# Minibinder recognition of a DUF4174 protein

The target is a DUF4174 domain-containing protein from Sphingobacteriaceae.

Target sequence: MKLFHLLIICFSLNVAIYAQNKDNREVILFYPNNKADIASKQLKILSADLAGLSERQIRIIRVVTNSKDFENYSPLKINPNLFTVVLVGKDGGQKFSSNEIITSAKLYDLIDQMPMRKQEMKGKN

Starting binder sequence: DEEEDAVDRKMRMLEELVRRGEFEPMQKMWNKFLDSPESELERLVNRFLEFQQRNGGPAREAFFRQQ

Predicted starting complex, target first:
């Protein structure tokens, strides 16, 4: 077996390990068209602290509940008539859900208490 | 070729500041972009965060270096 084939095997193993966890936490804003103002407000609140989002590897995703994209979120059981903010962890699990706007401080407090986040903050060495 | 849209232009400006490690000027520029239309703002947020993730994010490194 050549060194090149060994490197391919090692690379494939690393990809499989990372595929169990995503690189990003997701904050998903679900809303019907008539609730766009509350979703916009939520987006602006979170977007004001770009460094905090980046540090925690957060992506923000808007999903209009009368859109085709909403069909992909049926496992989350979102009420299509309400604004809902959802936090999905790197493991794909739903960690938090609210029909009311949340602050960046609340979001970060939820994330920073998670075991995976605490491990990230320890750093290396 | 096609005209550069506002999101592409703004993202290029932010990326340049990130490459230079100029976090405070980047934050000041971002504060101006918060007045962008909602669809532009969502695109800018996610493109910047994706860029940071691919490049190891100067903000993340600066934060841990200060600890």
């Amino acid at each position: 077996m050549k060194l090149f084939h060994l490197l391919i095997i090692c690379f494939s193993l690393n990809v499989a390990i990372y595929a169990q966890n995503k690189d990003n936490r997701e904050v998903i804003l679900f809303y019907p068209n008539n609730k766009a103002d509350i979703a916009s407000k939520q987006l602006k609140i979170l977007s004001a602290d770009l460094a905090g989002l980046s540090e925690r590897q957060i992506r923000i995703i808007r999903v209009v509940t009368n859109s085709k994209d909403f069909e992909n979120y049926s496992p989350l059981k979102i009420n299509p008539n309400l604004f809902t903010v959802v936090l999905v962890g790197k493991d794909g699990g739903q960690k938090f859900s609210s029909n009311e706007i949340i602050t960046s401080a609340k979001l970060y407090d939820l994330i920073d208490q998670m075991p995976m986040r605490k491990q990230e903050m320890k750093g290396k060495n | 070729d096609e005209e550069e849209d506002a999101v592409d232009r703004k993202m290029r400006m932010l990326e340049e500041l990130v490459r230079r490690g100029e976090f405070e000027p980047m934050q000041k520029m971002w504060n101006k972009f918060l007045d962008s239309p909602e669809s532009e703002l969502e695109r800018l947020v996610n493109r910047f965060l994706e860029f940071q993730q691919r490049n190891g994010g100067p903000a993340r490194e600066a934060f841990f270096r200060q600890q």

All structures and effects on binding described here are computed, not measured.

## The second helix and its neighbours

The first variant carries Q27M, in the binder's second helix, where the glutamine only grazes target A48. Predicted binding strength falls sharply, and no reliable pose emerges. So slight a contact does not explain the loss.

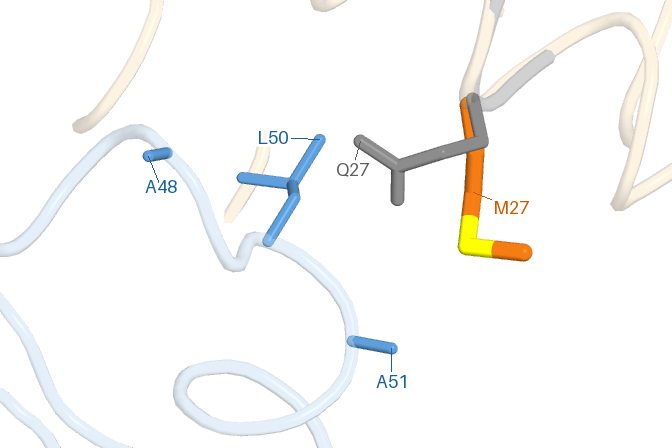
Q27M overlaid on the earlier pose near target A48, L50 and A51, with the old side chain gray, the new one orange and target residues blue. Dashes in these pictures mark polar contacts in a single prediction; some don't hold up in repeat predictions, and the text doesn't count them.

W30Y, E42Q, N46D and F64Y come together. Binder W30 rests on target L50, and W30, E42 and N46 hydrogen-bond to the backbone of target S47, R62 and I60, respectively. E42 also forms a salt bridge with R62, while F64 has no stable contact. The computed verdict is strongly detrimental, with no dependable pose. Disturbing three backbone bonds and a charge pair at once may be too much.

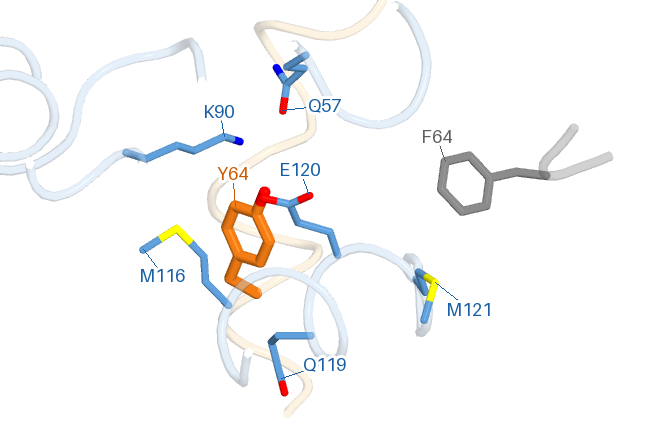
F64Y overlaid on the earlier pose, with target Q57, K90 and M116 among the residues drawn.

L34K replaces a second-helix leucine lying against target S47 and A48. Predicted binding comes out weaker than for the current lead, still the starting design. The variant finds no convincing placement, perhaps because these small target residues offer no compensation for burying a charge.

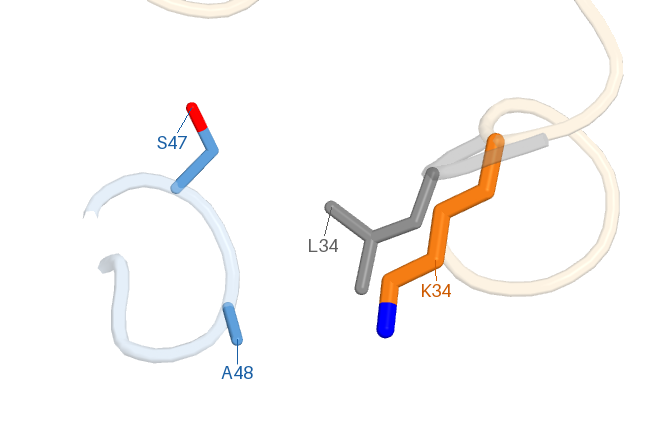
L34K overlaid on the earlier pose beside target S47 and A48.

## The third helix along the target surface

L34A, F48N, E50I and F63D alter the binder's contacts with target S47 and A48 (from L34), L50 (from F48) and, marginally, R59 (from E50). Binder F63 has no lasting partner. This form is predicted to grip less tightly, and its pose is uncertain. Lost nonpolar packing at 34 and 48 is a plausible cause, though no change is isolated.

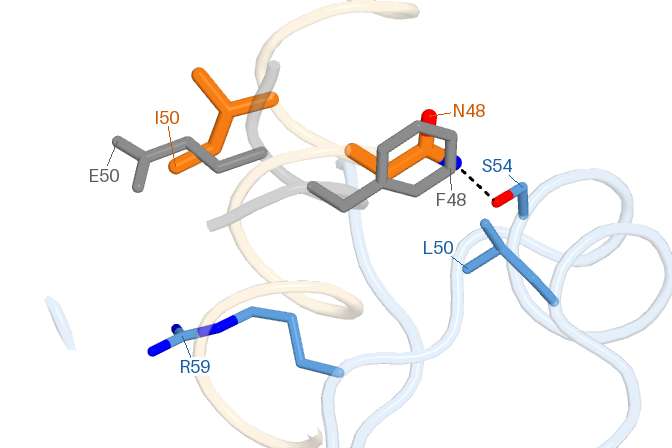
F48N and E50I with target L50, S54 and R59.

L49S and Q53G affect the third helix, where L49 covers target L53 and S54, and Q53 hydrogen-bonds to target N24. Carrying both, the design is probably a weaker binder than the current lead. No clear pose is found; a small, polar serine would cover the target's leucine poorly.

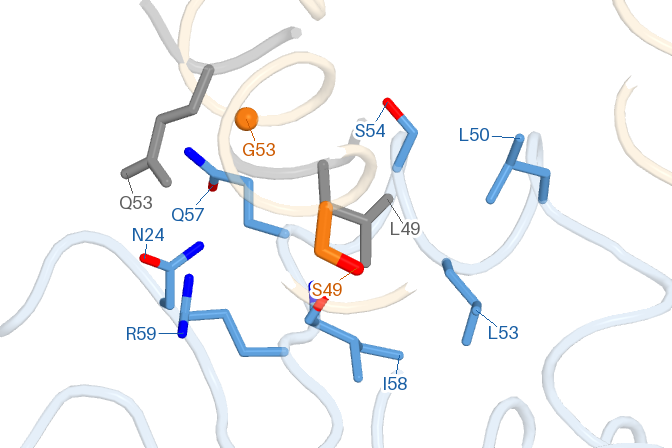
L49S and Q53G overlaid on the earlier pose near target N24, L53 and S54.

M26N, E42D, Q53H and F64H change two binder residues without regular contacts, M26 and F64, along with the partners of target R62 (E42) and N24 (Q53). The variant is expected to be less able to bind and lacks a reliable pose. Aspartate keeps the charge at 42 but shortens its reach, which may contribute.

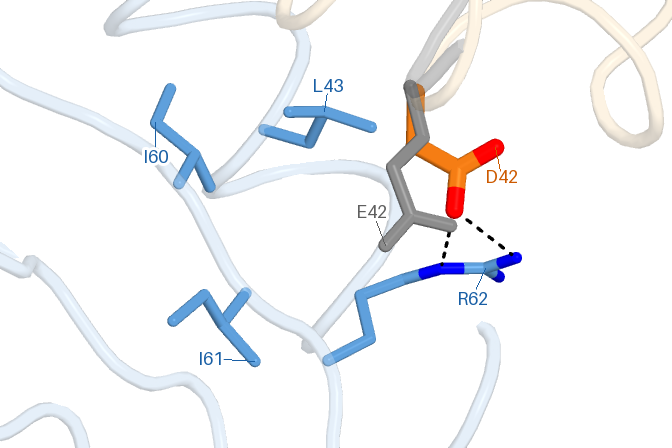
E42D with target L43, I60, I61 and R62.

L34V, E38W, E42N and L49A replace the binder side chains that meet target S47 and A48, S40, R62, and L53 and S54, respectively. Predicted binding strength declines, and the placement becomes uncertain. Two leucines shrink, a charge pair disappears and a bulky ring arrives, so several causes are possible.

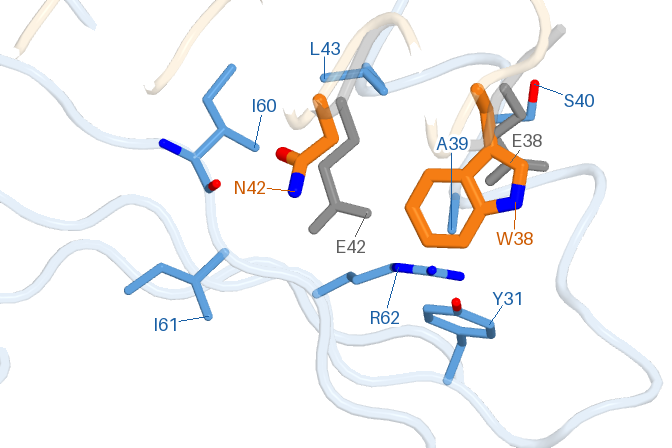
E38W and E42N near target S40, L43 and R62.

Next come F23Q, F48L, Q53F and R60N. Binder F48 rests on target L50 and Q53 bonds to target N24, while F23 and R60 have no consistent contact. The computed verdict is inconsequential, and the changes are not kept. In a different pose, binder Q23 meets target A51, L48 still covers L50, and F53 lies against R59; N60 remains unengaged. The new packing may offset the lost hydrogen bond.

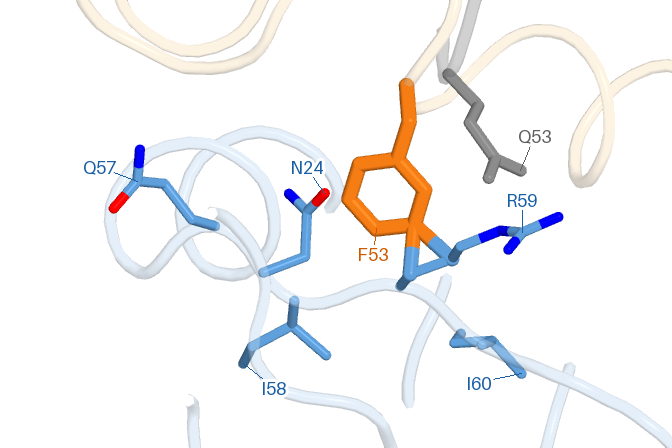
Q53F near target N24 and R59, with the old binder overlaid on the new pose.

L41K and L49A remove two third-helix leucines, the first nestled against target L43, K44 and S47, the second against target L53 and S54. Modelled binding comes out weaker than for the current lead, without a trustworthy pose. Both changes reduce nonpolar cover, and the lysine may also be repelled by target K44.

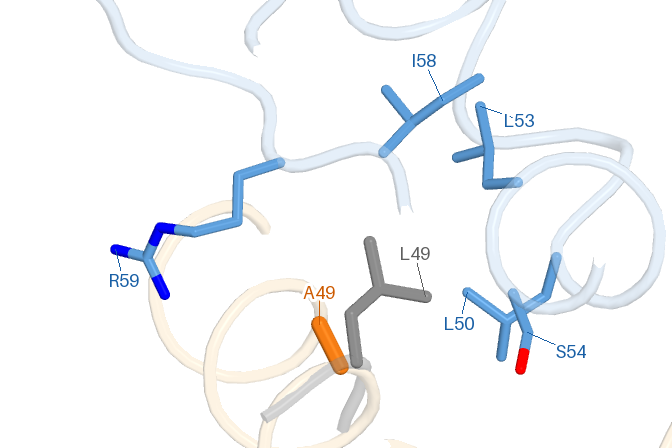
L49A overlaid on the earlier pose near target L50, L53 and S54.

## Around target R59 and I60

V45L and E50D lengthen a binder side chain touching target S47 and shorten one that brushes target R59. This form is predicted to grip far more tightly and becomes the current lead. Binder L45 now reaches target L53 and I60 as well as S47, and D50 forms a salt bridge with R59. Binder L49 gains packing and a backbone hydrogen bond with R59, and E42 gains contact with target I61. A better-filled hydrophobic patch and a better-placed charge could both contribute.

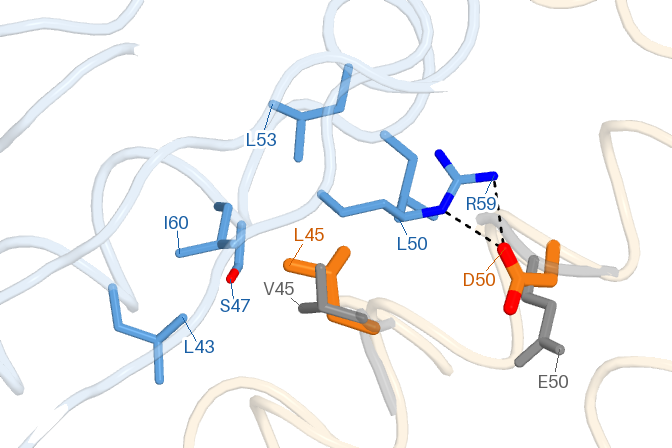
V45L and E50D with target S47, L53, R59 and I60.

D50R reverses the charge of the binder's new salt-bridge partner for target R59. Carrying it, the design is probably a much weaker binder than the current lead. The arginine finds no stable partner, and the pose shifts: binder F23 and M26 gain packing, while L34, E38 and L41 lose their contacts with target S47, R62 and L43, respectively. Repulsion in place of attraction is the likely reason.

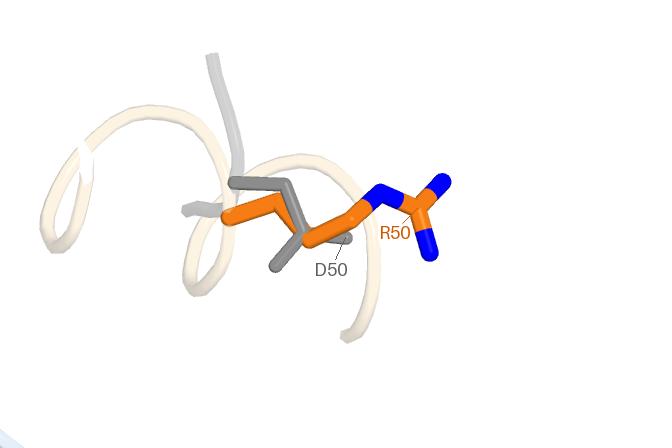
D50R, with the old binder overlaid on the new pose and no target residue near enough to draw.

Q53L replaces a binder glutamine that, in the current lead, hydrogen-bonds to target R59. The variant is expected to be far less able to bind. The leucine only skims target N24, and binder L41, E42 and N46 lose packing on target L43, I61 and R59, respectively. The damage extends beyond one bond, suggesting that leucine fits this polar edge poorly and unsettles the helix's seating.

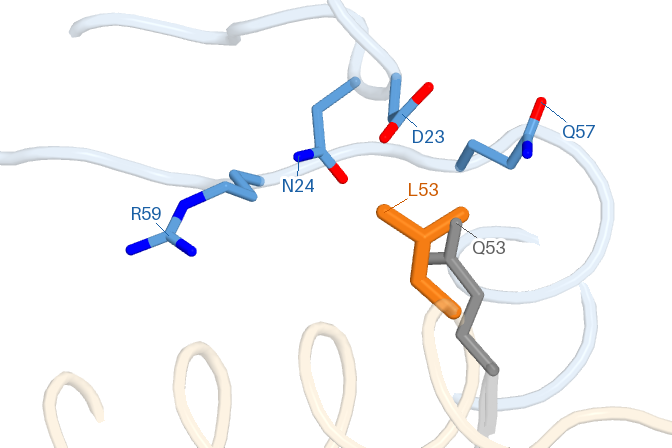
Q53L with target D23, N24, Q57 and R59.

Q27T, L45G, L49R and Q53H are combined. Binder Q27 grazes target A48; L45 covers target S47, L53 and I60; L49 meets target L53, S54 and R59; and Q53 bonds to R59. Predicted binding strength drops steeply, leaving no credible pose. Glycine presumably empties the hydrophobic patch, while arginine brings a like charge close to target R59.

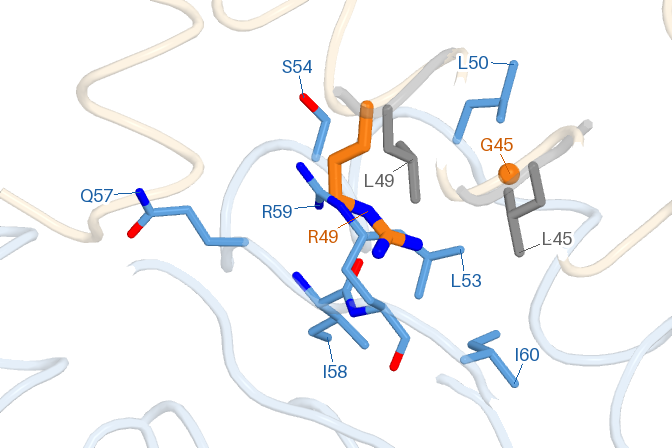
L49R and L45G overlaid on the earlier pose near target L53, R59 and I60.

L41D, F48T, D50L and F64Y change the binder's packing on target L43, K44 and S47 (from L41), L50 (from F48) and A51 (now from F64), plus the salt bridge from D50 to target R59. The computed verdict is strongly detrimental, with no settled pose. The chemistry looks inverted, with polar groups facing nonpolar surface and a leucine facing a charge.

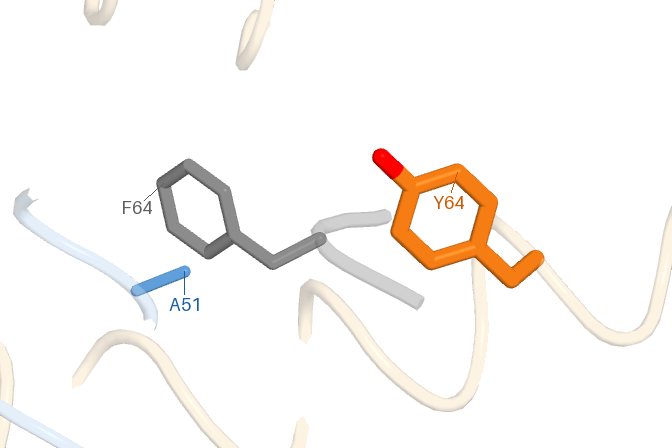
F64Y overlaid on the earlier pose beside target A51.

## Near target R62 and the rim of the interface

E38A trims a third-helix glutamate that hydrogen-bonds to target S40 and lies against S40 and R62. Predicted binding comes out stronger, and this variant becomes the current lead. The alanine retains contact with R62, and binder L34 gains packing on target K44. The lost bond was apparently worth little; a small, helix-favoring residue may let the surfaces settle together.

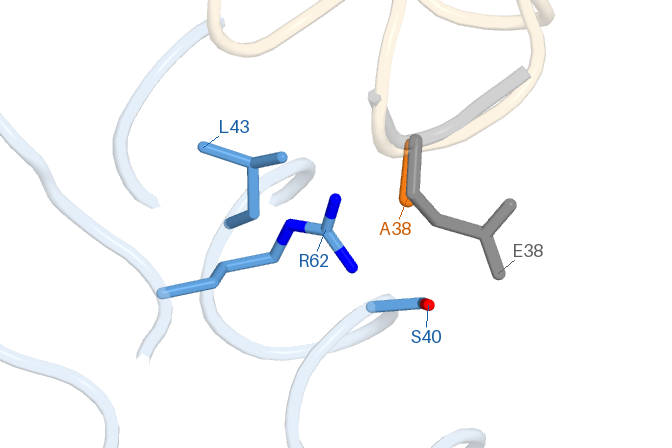
E38A with target S40, L43 and R62.

A38P, L41F, E42D and F64G follow. Binder A38 touches target R62, L41 meets L43 and S47, E42 engages I61 and R62, and F64 rests on A51 and S54. This form is predicted to grip much less tightly. In a shifted pose, binder P38 and G64 lose contact, F41 moves to target K44, and D42 keeps only the salt bridge with R62. Binder Q27 gains bonds to the target backbone, but L34 and L45 leave target S47, and D35 loses its salt bridge with K44. Proline may distort the helix, though any of the four could contribute.

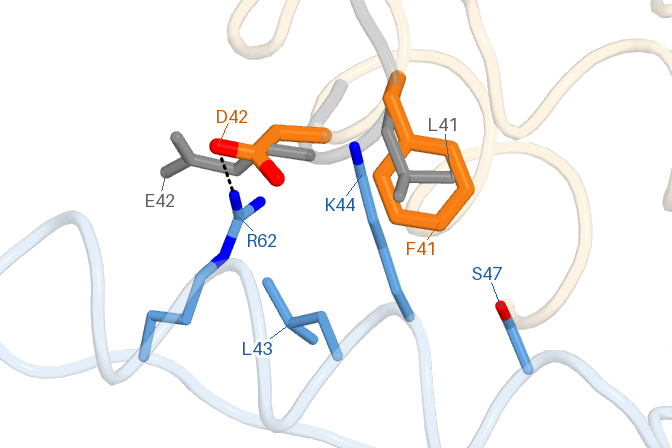
E42D and L41F near target L43, K44, S47 and R62, with the old binder overlaid on the new pose.

E3L, S39E, Q52L and R60V are peripheral changes. Binder E3, in the first helix, has no regular contact; S39 brushes target R62, and Q52 and R60 brush target S54. Carrying all four, the design is probably a stronger binder, and it becomes the current lead. Binder E39 and L52 remain marginal, L3 and V60 make no stable contact, and F64 gains packing on target L50. These contacts explain little, so the benefit may be indirect.

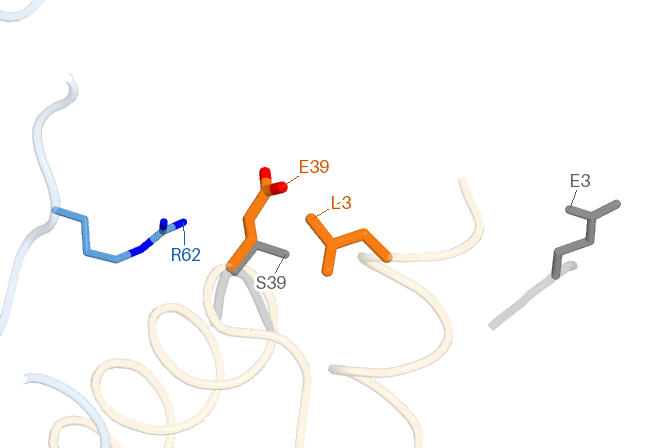
S39E and E3L, with target R62.

E24K and Q53G change an unengaged second-helix glutamate and the glutamine bonded to target R59. The variant is expected to bind about as well as the current lead and is not kept. Neither new residue holds a target contact. The glutamine's bond thus appears dispensable here, so the earlier Q53L penalty may owe more to the leucine itself.

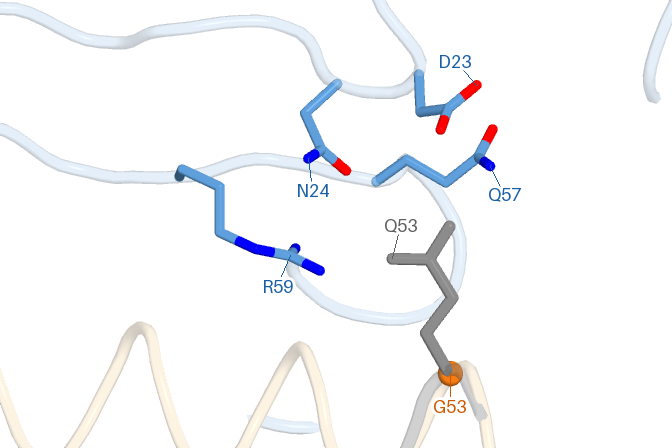
Q53G with target D23, N24, Q57 and R59.

D35E lengthens a second-helix acid that forms a salt bridge with target K44. Predicted binding strength holds about level, and the current lead stays. Glutamate makes the same salt bridge, probably because the flexible lysine accommodates either length.

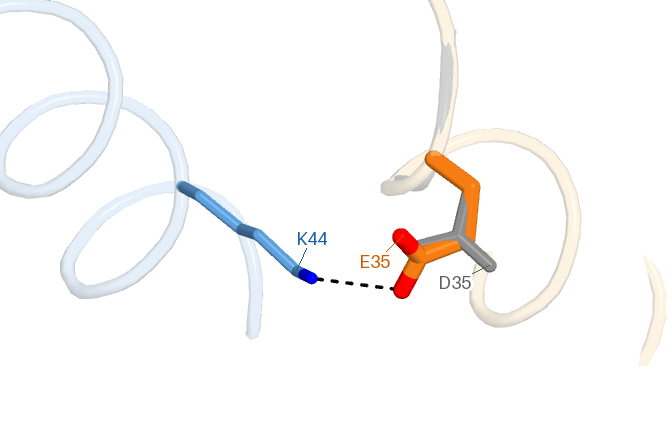
D35E with target K44.

## What the target wants from a binder

The best design overall carries V45L, E50D, E38A, E3L, S39E, Q52L and R60V. It is predicted to bind far better than the start, with a confidently modelled interface.

Final binder sequence: DELEDAVDRKMRMLEELVRRGEFEPMQKMWNKFLDSPAEELERLLNRFLDFLQRNGGPAVEAFFRQQ

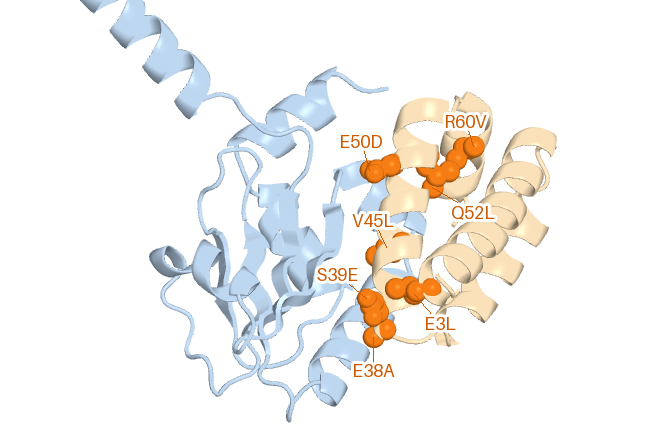
The final complex, with the target pale blue, the binder pale orange and side chains that differ from the start as orange spheres.

The predictions favor a nonpolar face built from the binder's second and third helices. Leucines at 34, 41, 45 and 49 cover the target from L43 to S54, with L45 also reaching I60. Binder W30, F48 and F64 gather on target L50, and W30 and N46 bond to the backbone of target S47 and I60.

Around this face, the predictions favor acids opposite the target's basic residues: binder D50 for R59, E42 for R62, and either aspartate or glutamate at 35 for K44. Alanine is preferred to glutamate at 38. Position 53 can do without its hydrogen bond in at least one setting.

The clearest things to avoid, each tested alone, are lysine at 34, arginine at 50, leucine at 53 and methionine at 27. Combined changes also argue, less directly, against shrinking or charging the central leucines, altering E42, or placing proline at 38.